The target is an MSP domain-containing protein from Strongyloidea, possibly a single domain of it, with the sequence: MDDGIICFQNPRLPLLVKSGVTRHWMSNLSDRKLNYKLTLENPNSCFSLDPGQVSGEIGERAHISLIITRKPGPGKEDKMTIEYNGALNGKTIVRMVPVD

The starting binder is a nanobody (VHH) with the sequence: QVQLQESGGGLVQAGGSLRLSCTTSGFTSIIFVMSWFRQAPGEEREFVGAIVTDIGSTDYADSVKGRFTISRDNAKNTFYLQMNSLKTEDTAVYYCAALTSTDYTVHSYNGYDYWGQGTQVTVSS

Modelled complex:
Amino acid sequence: MDDGIICFQNPRLPLLVKSGVTRHWMSNLSDRKLNYKLTLENPNSCFSLDPGQVSGEIGERAHISLIITRKPGPGKEDKMTIEYNGALNGKTIVRMVPVD
Amino acid sequence: QVQLQESGGGLVQAGGSLRLSCTTSGFTSIIFVMSWFRQAPGEEREFVGAIVTDIGSTDYADSVKGRFTISRDNAKNTFYLQMNSLKTEDTAVYYCAALTSTDYTVHSYNGYDYWGQGTQVTVSS
């Protein structure tokens, strides 16, 4: 069970990211529409986010299919900060772990 | 041929301990997550806990936190569920399950295609 308002499918576990382009279900678990902003901690990350999805709105109880691109080859863990505001304000940090 | 095989179930008094084992074989895909579920008569399979195999991160159902621990052996073919301070409500058939995909929810039994046959745990008062 996850205490976060915006989270992925397994909120108490790392987000496992395969090489290439993958999609990850990000949910707003609240009954309130929220603005969100996504930031990766590592400026030299092996991961990148779709520029159209790094910020936006996410409706009450809604989901988005977040596109993450991971460069080929060995990768290092990174962290994604999910900041949100609107009717509720907060942030969540998600570990991103490359898997092959 | 892919196999998951549980062992270690049995009858135990409340307050006691048991360790369940899950042996994996025949997988051609990487197992990303190993999970334990349990099912009491007349109920759906209930999530117990999970371990991310490469990094050892774990997650547990609230009902078992602090009492149950998932671990793996050095060969990475066997996963364990150590159950301490057992209660009568822990009585169930326990199943191990494997995820070879990263796009499922570990808490939902519907996302798992690979299951063991189950091992019975009975906790007496």

Residues are numbered sequentially along each chain, not by an antibody scheme. The target site combines a nonpolar patch (Leu13, Pro14, Leu16, Val97, Val99) with polar Gln9 and Asn10 and charged Arg12, Lys18, Glu77, Arg95 and Asp100. All structures and changes in binding are computed, and none has been checked by experiment.

The starting design is the initial running best. In S57R+T58I, both swaps fall in CDR2, where Ser57 rests on the target's Pro14 and hydrogen-bonds to Arg95, while Thr58 grazes Arg12 and Leu13. The variant is a poorer predicted binder. It cannot be placed reliably on the target, so crowding or repulsion between Arg57 and target Arg95 is only a conjecture.

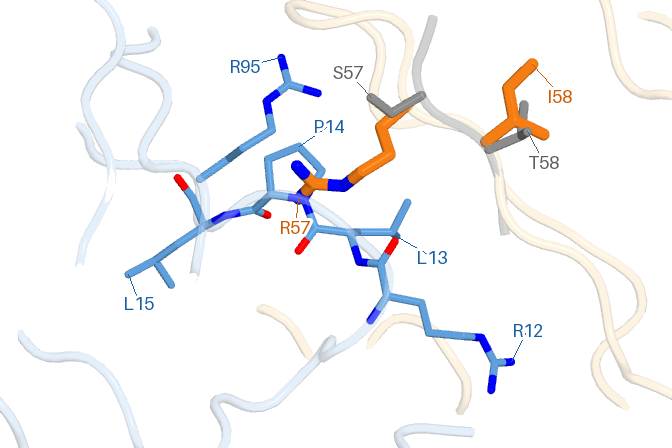
S57R+T58I overlaid on the earlier pose, with old side chains gray, new ones orange and target residues, including Pro14 and Arg95, blue. In every panel, a dashed line is a polar contact in that particular model; the text follows the consensus of the predictions, so the two can differ.

I55V+Y104S shortens a CDR2 isoleucine lying against target Pro14 and Val97 and replaces a CDR3 tyrosine whose backbone bonds to target Asn10. Computed binding goes up sharply, and this becomes the running best. Val55 now meets Arg95 and Val97, Ser104 keeps the backbone bond, and binder Phe32 reaches target Asp100. Smaller side chains may let the loops settle better, though neither swap can be credited alone.

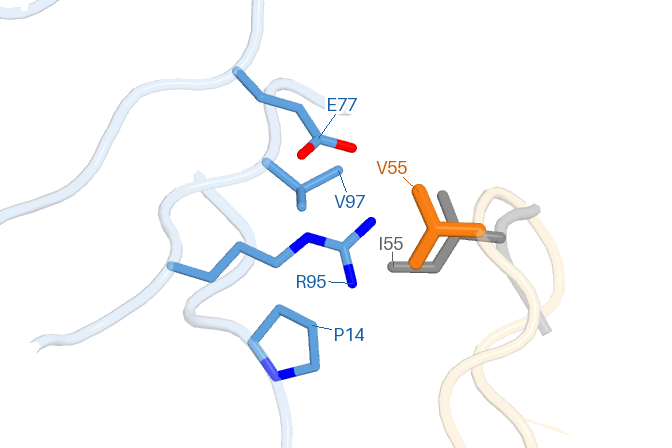
I55V beside target Pro14, Arg95 and Val97.

T58V+T102Y alters the peripheral Thr58 together with CDR3 Thr102, which sits against target Leu16 and Lys18. Predicted binding is much weaker. Tyr102 keeps Lys18 but trades Leu16 for target Thr22 and His24, suggesting that the ring cannot fit where threonine does.

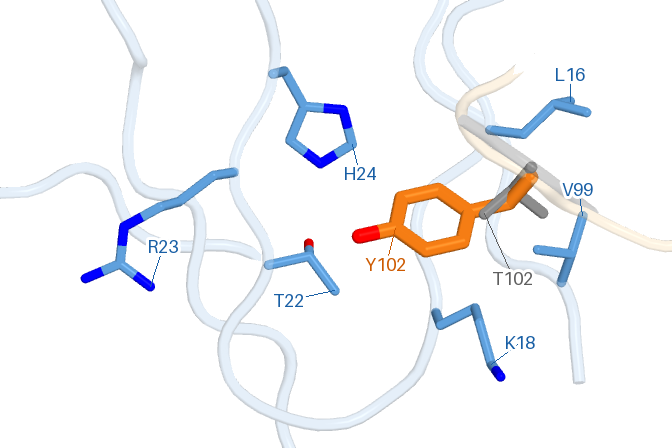
T102Y among target Leu16, Lys18, Thr22 and His24.

D54S+T105N replaces CDR2 Asp54, which brushes target Val97 and Pro98, and CDR3 Thr105, which hydrogen-bonds to target Gln9. The variant is superior by the score, and both swaps are carried forward. Ser54 skims Val97 and Val99, Asn105 leans on Gln9, and binder Tyr60 regains a backbone bond to target Arg12 seen in the starting design. Removing a charge beside nonpolar residues may help.

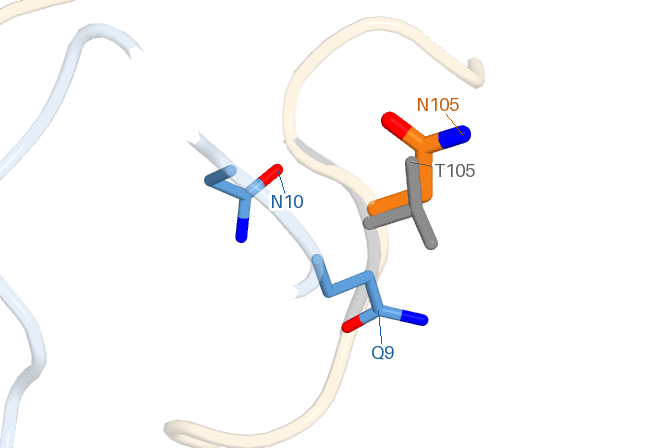
T105N next to target Gln9 and Asn10.

T58Y+N105L enlarges Thr58, at the fringe of target Arg12 and Leu13, and makes the binder's contact with Gln9 nonpolar. Computed binding goes down steeply. Tyr58 only grazes Leu13, and Leu105 still meets Gln9. Binder Asp103 gains a backbone bond to Gln9, but Val55 loses target Arg95. Leucine may be a poor match for this polar loop.

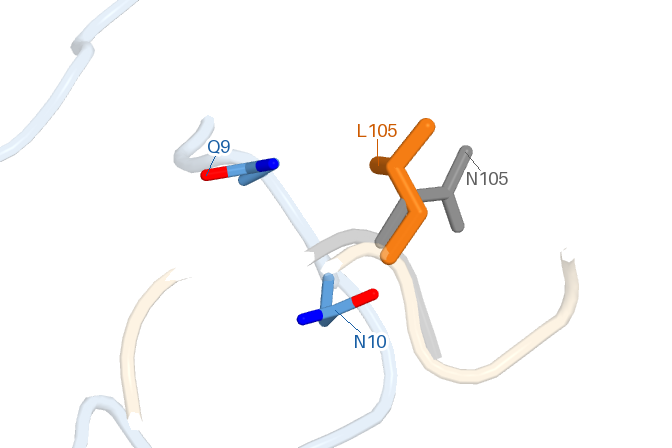
N105L next to target Gln9 and Asn10.

I30S+N105D changes CDR1 Ile30, which lies against the target's Asp100, and the asparagine resting on target Gln9. The variant is expected to be a stronger binder and becomes the running best. Ser30 hydrogen-bonds to the Asp100 backbone, while Asp105 stays on Gln9. A hydroxyl plausibly suits this acidic end of the target better than a hydrocarbon does.

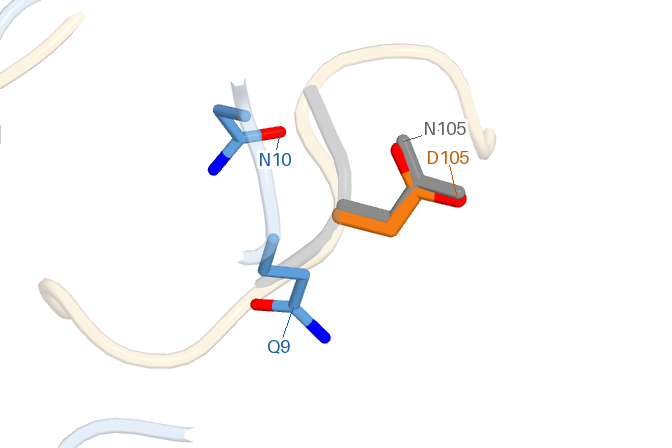
N105D next to target Gln9 and Asn10.

S30K+F32R puts positive charges in place of that serine and of CDR1 Phe32, which contacts target Lys18, Val99 and Asp100. The result is far inferior by the score. Lys30 finds no lasting partner. Arg32 keeps Val99 and bonds to the Asp100 backbone, but its closeness to Lys18 probably brings repulsion.

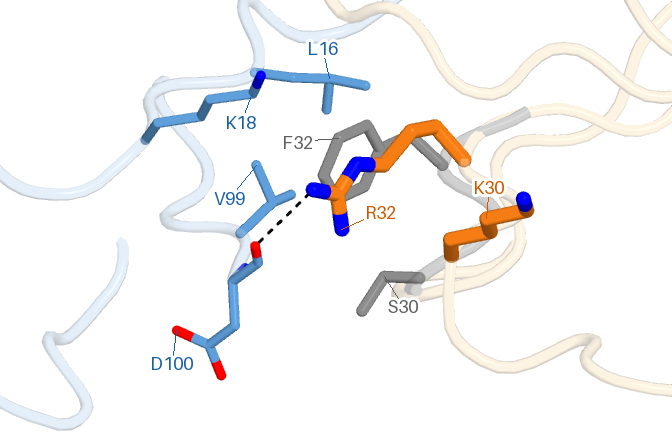
S30K+F32R near target Lys18, Val99 and Asp100.

V52Y+V106T replaces two valines that share target Leu13. Val52, in CDR2, also touches Leu16, and Val106, in CDR3, lies against Asn10 and bonds to it through the backbone. Predicted binding is weaker. The nanobody shifts, with Tyr52 on target Pro14, Leu16 and Val97 and Thr106 merely brushing Gln9. Binder Val33 and Ser54 gain contacts while Val55 and Ser57 lose some, as though the ring displaces CDR2.

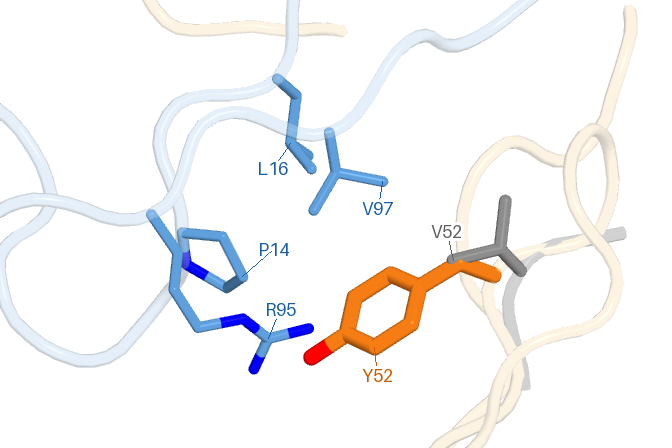
V52Y near target Pro14, Leu16 and Val97, with the old binder overlaid on the new pose.

F32L+D105N removes the ring facing target Lys18, Val99 and Asp100 and the charge facing Gln9. Computed binding is essentially unchanged, and the running best stands. Leu32 retains only Val99, Asn105 stays on Gln9, and binder Ser30 loses its hydrogen bond. Neither the ring nor that bond appears indispensable.

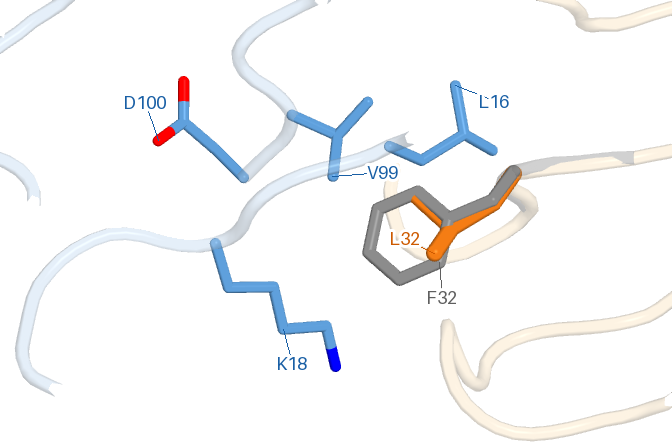
F32L near target Lys18, Val99 and Asp100.

S57Y+D59F places aromatic rings at Ser57, the partner of target Pro14 and Arg95, and at CDR2 Asp59, which touches target Leu13 and forms a salt bridge with Arg12. The variant is a much poorer predicted binder. Its placement is uncertain, but added bulk and the removal of polar partners for both arginines are plausible causes.

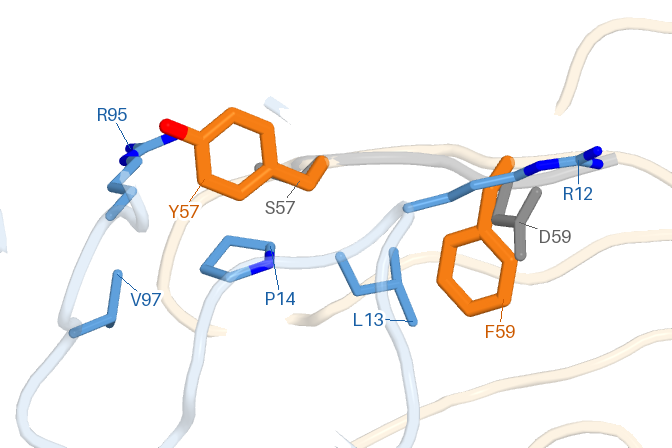
S57Y+D59F overlaid on the earlier pose, beside target Arg12, Pro14 and Arg95.

V33R+V106N changes CDR1 Val33, in faint contact with target Leu16, and Val106, seated on target Asn10 and Leu13. Computed binding falls a long way, and no dependable arrangement emerges. Polar groups may be costly to bury beside these leucines.

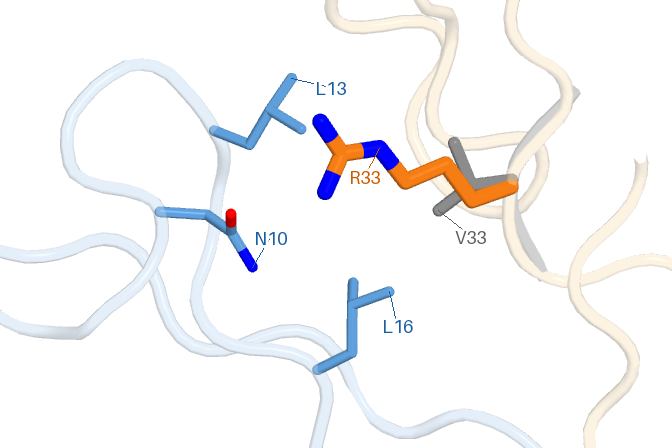
V33R overlaid on the earlier pose, beside target Asn10, Leu13 and Leu16.

D59L+T102D removes the acid paired with target Arg12 and introduces one where Thr102 meets target Leu16 and Lys18. The variant is expected to be a far weaker binder. Its contacts cannot be trusted, although leucine cannot form the salt bridge, and a carboxylate may sit badly against Leu16.

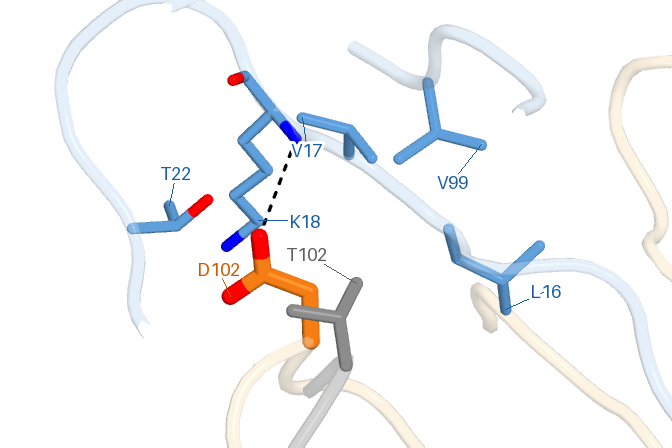
T102D near target Leu16 and Lys18.

S104V+D105N alters neighbours in CDR3, one bonded through its backbone to target Asn10 and the other resting on Gln9. The variant is about level by the score and is not kept. Val104 preserves the bond, as expected of a main-chain interaction. Asn105 only skims Gln9 and Asn10, perhaps offset by new contacts from binder Asp103 to target His24 and Trp25.

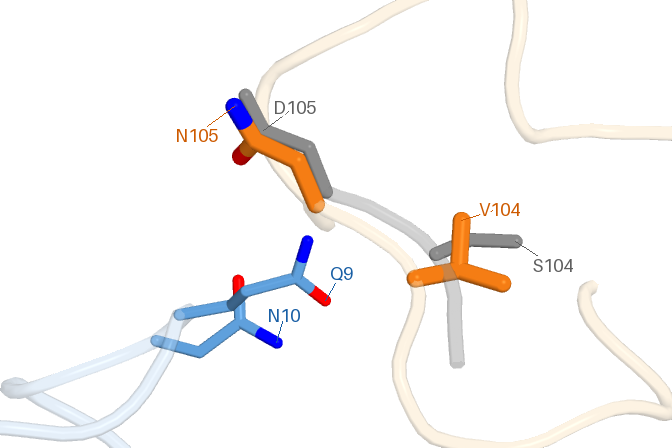
S104V+D105N next to target Gln9 and Asn10.

F32P+V33Y removes the ring on target Lys18, Val99 and Asp100 and adds one where Val33 grazes target Leu16. Predicted binding is about the same, leaving the running best in place. Pro32 scarcely reaches Leu16, and binder Ser30 and Val55 lose their links to Asp100 and Arg95. Tyr33 may compensate by covering target Leu13 and Leu16.

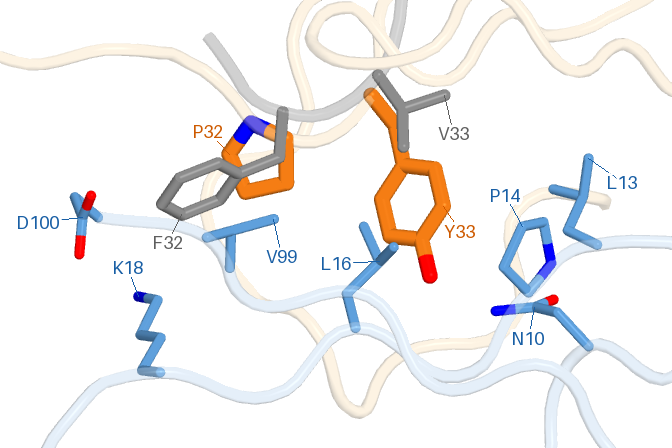
F32P+V33Y among target Leu13, Leu16, Lys18 and Val99.

H107Y+N110D changes CDR3 His107, which lightly touches target Asn10, and Asn110, which has no consistent partner. The variant is inferior by the score. Tyr107 lies against target Asn10 and Pro11, and Asp110 remains unengaged. The cost may arise elsewhere, since Val55 loses target Arg95 and framework Asp62 loses a salt bridge to target Arg12.

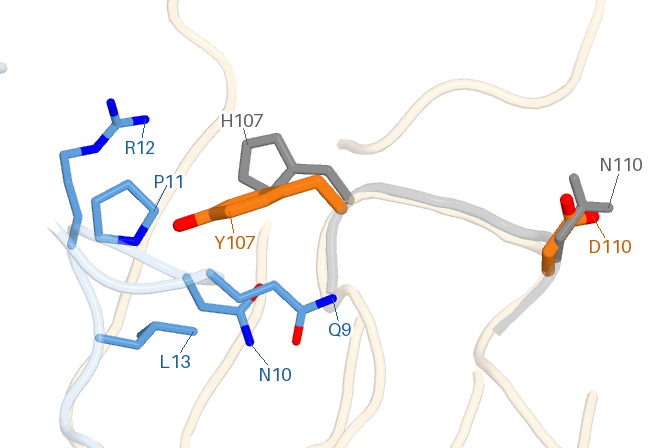
H107Y+N110D by the target loop from Gln9 to Leu13.

S57M+T100G replaces the serine bonded to target Arg95 and a CDR3 threonine just within reach of target Lys18. Computed binding goes down markedly. Met57 touches Pro14 and Arg95 without the hydrogen bond, and binder Ser30 and Val55 lose their links to Asp100 and Arg95. The missing hydroxyl is a likely factor, though glycine could also loosen CDR3.

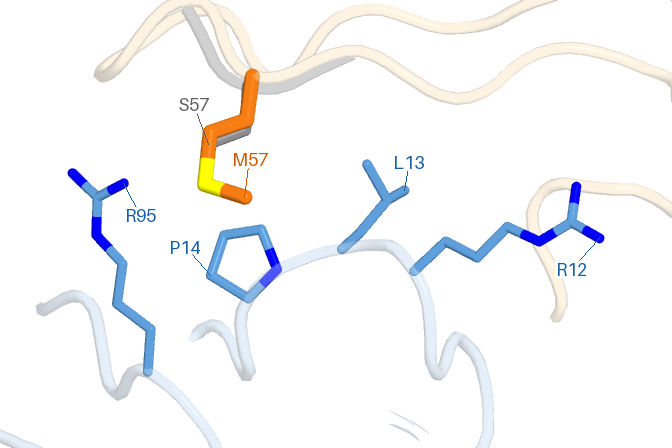
S57M beside target Pro14 and Arg95.

S54G+T102S trims Ser54, at the edge of target Val97 and Val99, and Thr102, on target Leu16 and Lys18. Predicted binding is much weaker. The modelled complex is too uncertain for contacts to explain why.

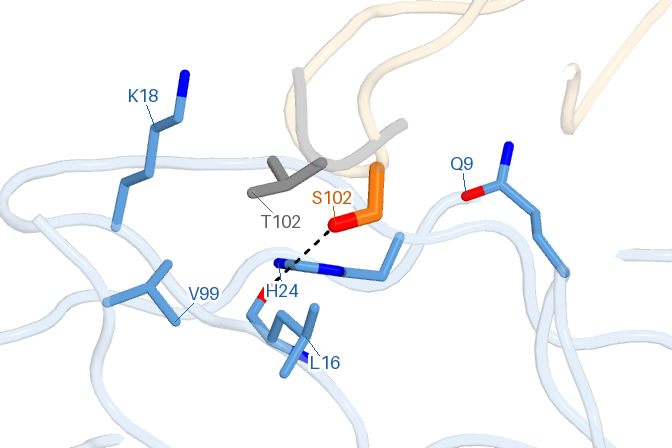
T102S near target Leu16 and Lys18.

T102S+S104T takes the same methyl group from the residue on target Leu16 and Lys18 and adds one to Ser104, the backbone partner of target Asn10. The variant is a poorer predicted binder. Both positions keep their contacts, while binder Ser30 loses its bond to Asp100. That loss is tolerated in other variants, so a looser fit at position 102 may contribute.

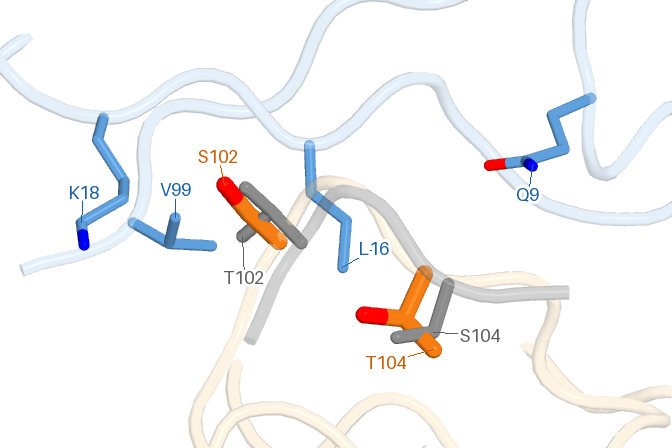
T102S+S104T near target Gln9, Leu16 and Lys18.

The best design overall carries I30S+D54S+I55V+Y104S+T105D. It has a confidently modelled interface and is expected to be a much stronger binder than the starting design. Its sequence is: QVQLQESGGGLVQAGGSLRLSCTTSGFTSSIFVMSWFRQAPGEEREFVGAIVTSVGSTDYADSVKGRFTISRDNAKNTFYLQMNSLKTEDTAVYYCAALTSTDSDVHSYNGYDYWGQGTQVTVSS

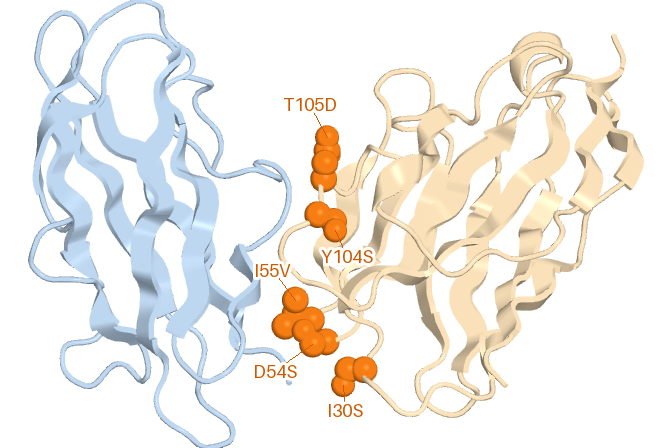
The whole final complex, with the target pale blue, the binder pale orange and side chains that differ from the start as orange spheres.

Because the swaps come in pairs, the preferences of single positions remain inferences. The predictions favor compact binder side chains over the target's nonpolar patch: Val52 and Val106 on Leu13, Val55 on Val97, and Thr102 against Leu16 and Lys18. They also favor polar partners for the target's arginines, with a small hydroxyl at binder position 57 for Arg95 and acids at 59 and 62 for Arg12. CDR3 holds target Asn10 through the backbone at 104 and 106, with serine or valine acceptable at 104, and aspartate or asparagine at 105 facing Gln9. Serines at 30 and 54 accompany predicted gains, and Phe32 can give way to smaller nonpolar residues in some pairings.

The predictions disfavor bulky residues at binder positions 52, 57 and 102, positive charge near target Lys18, polar replacements for Val106, and loss of Asp59. Every variant that alters Thr58 or Thr102 is also a weaker predicted binder, even when Thr102 only becomes serine.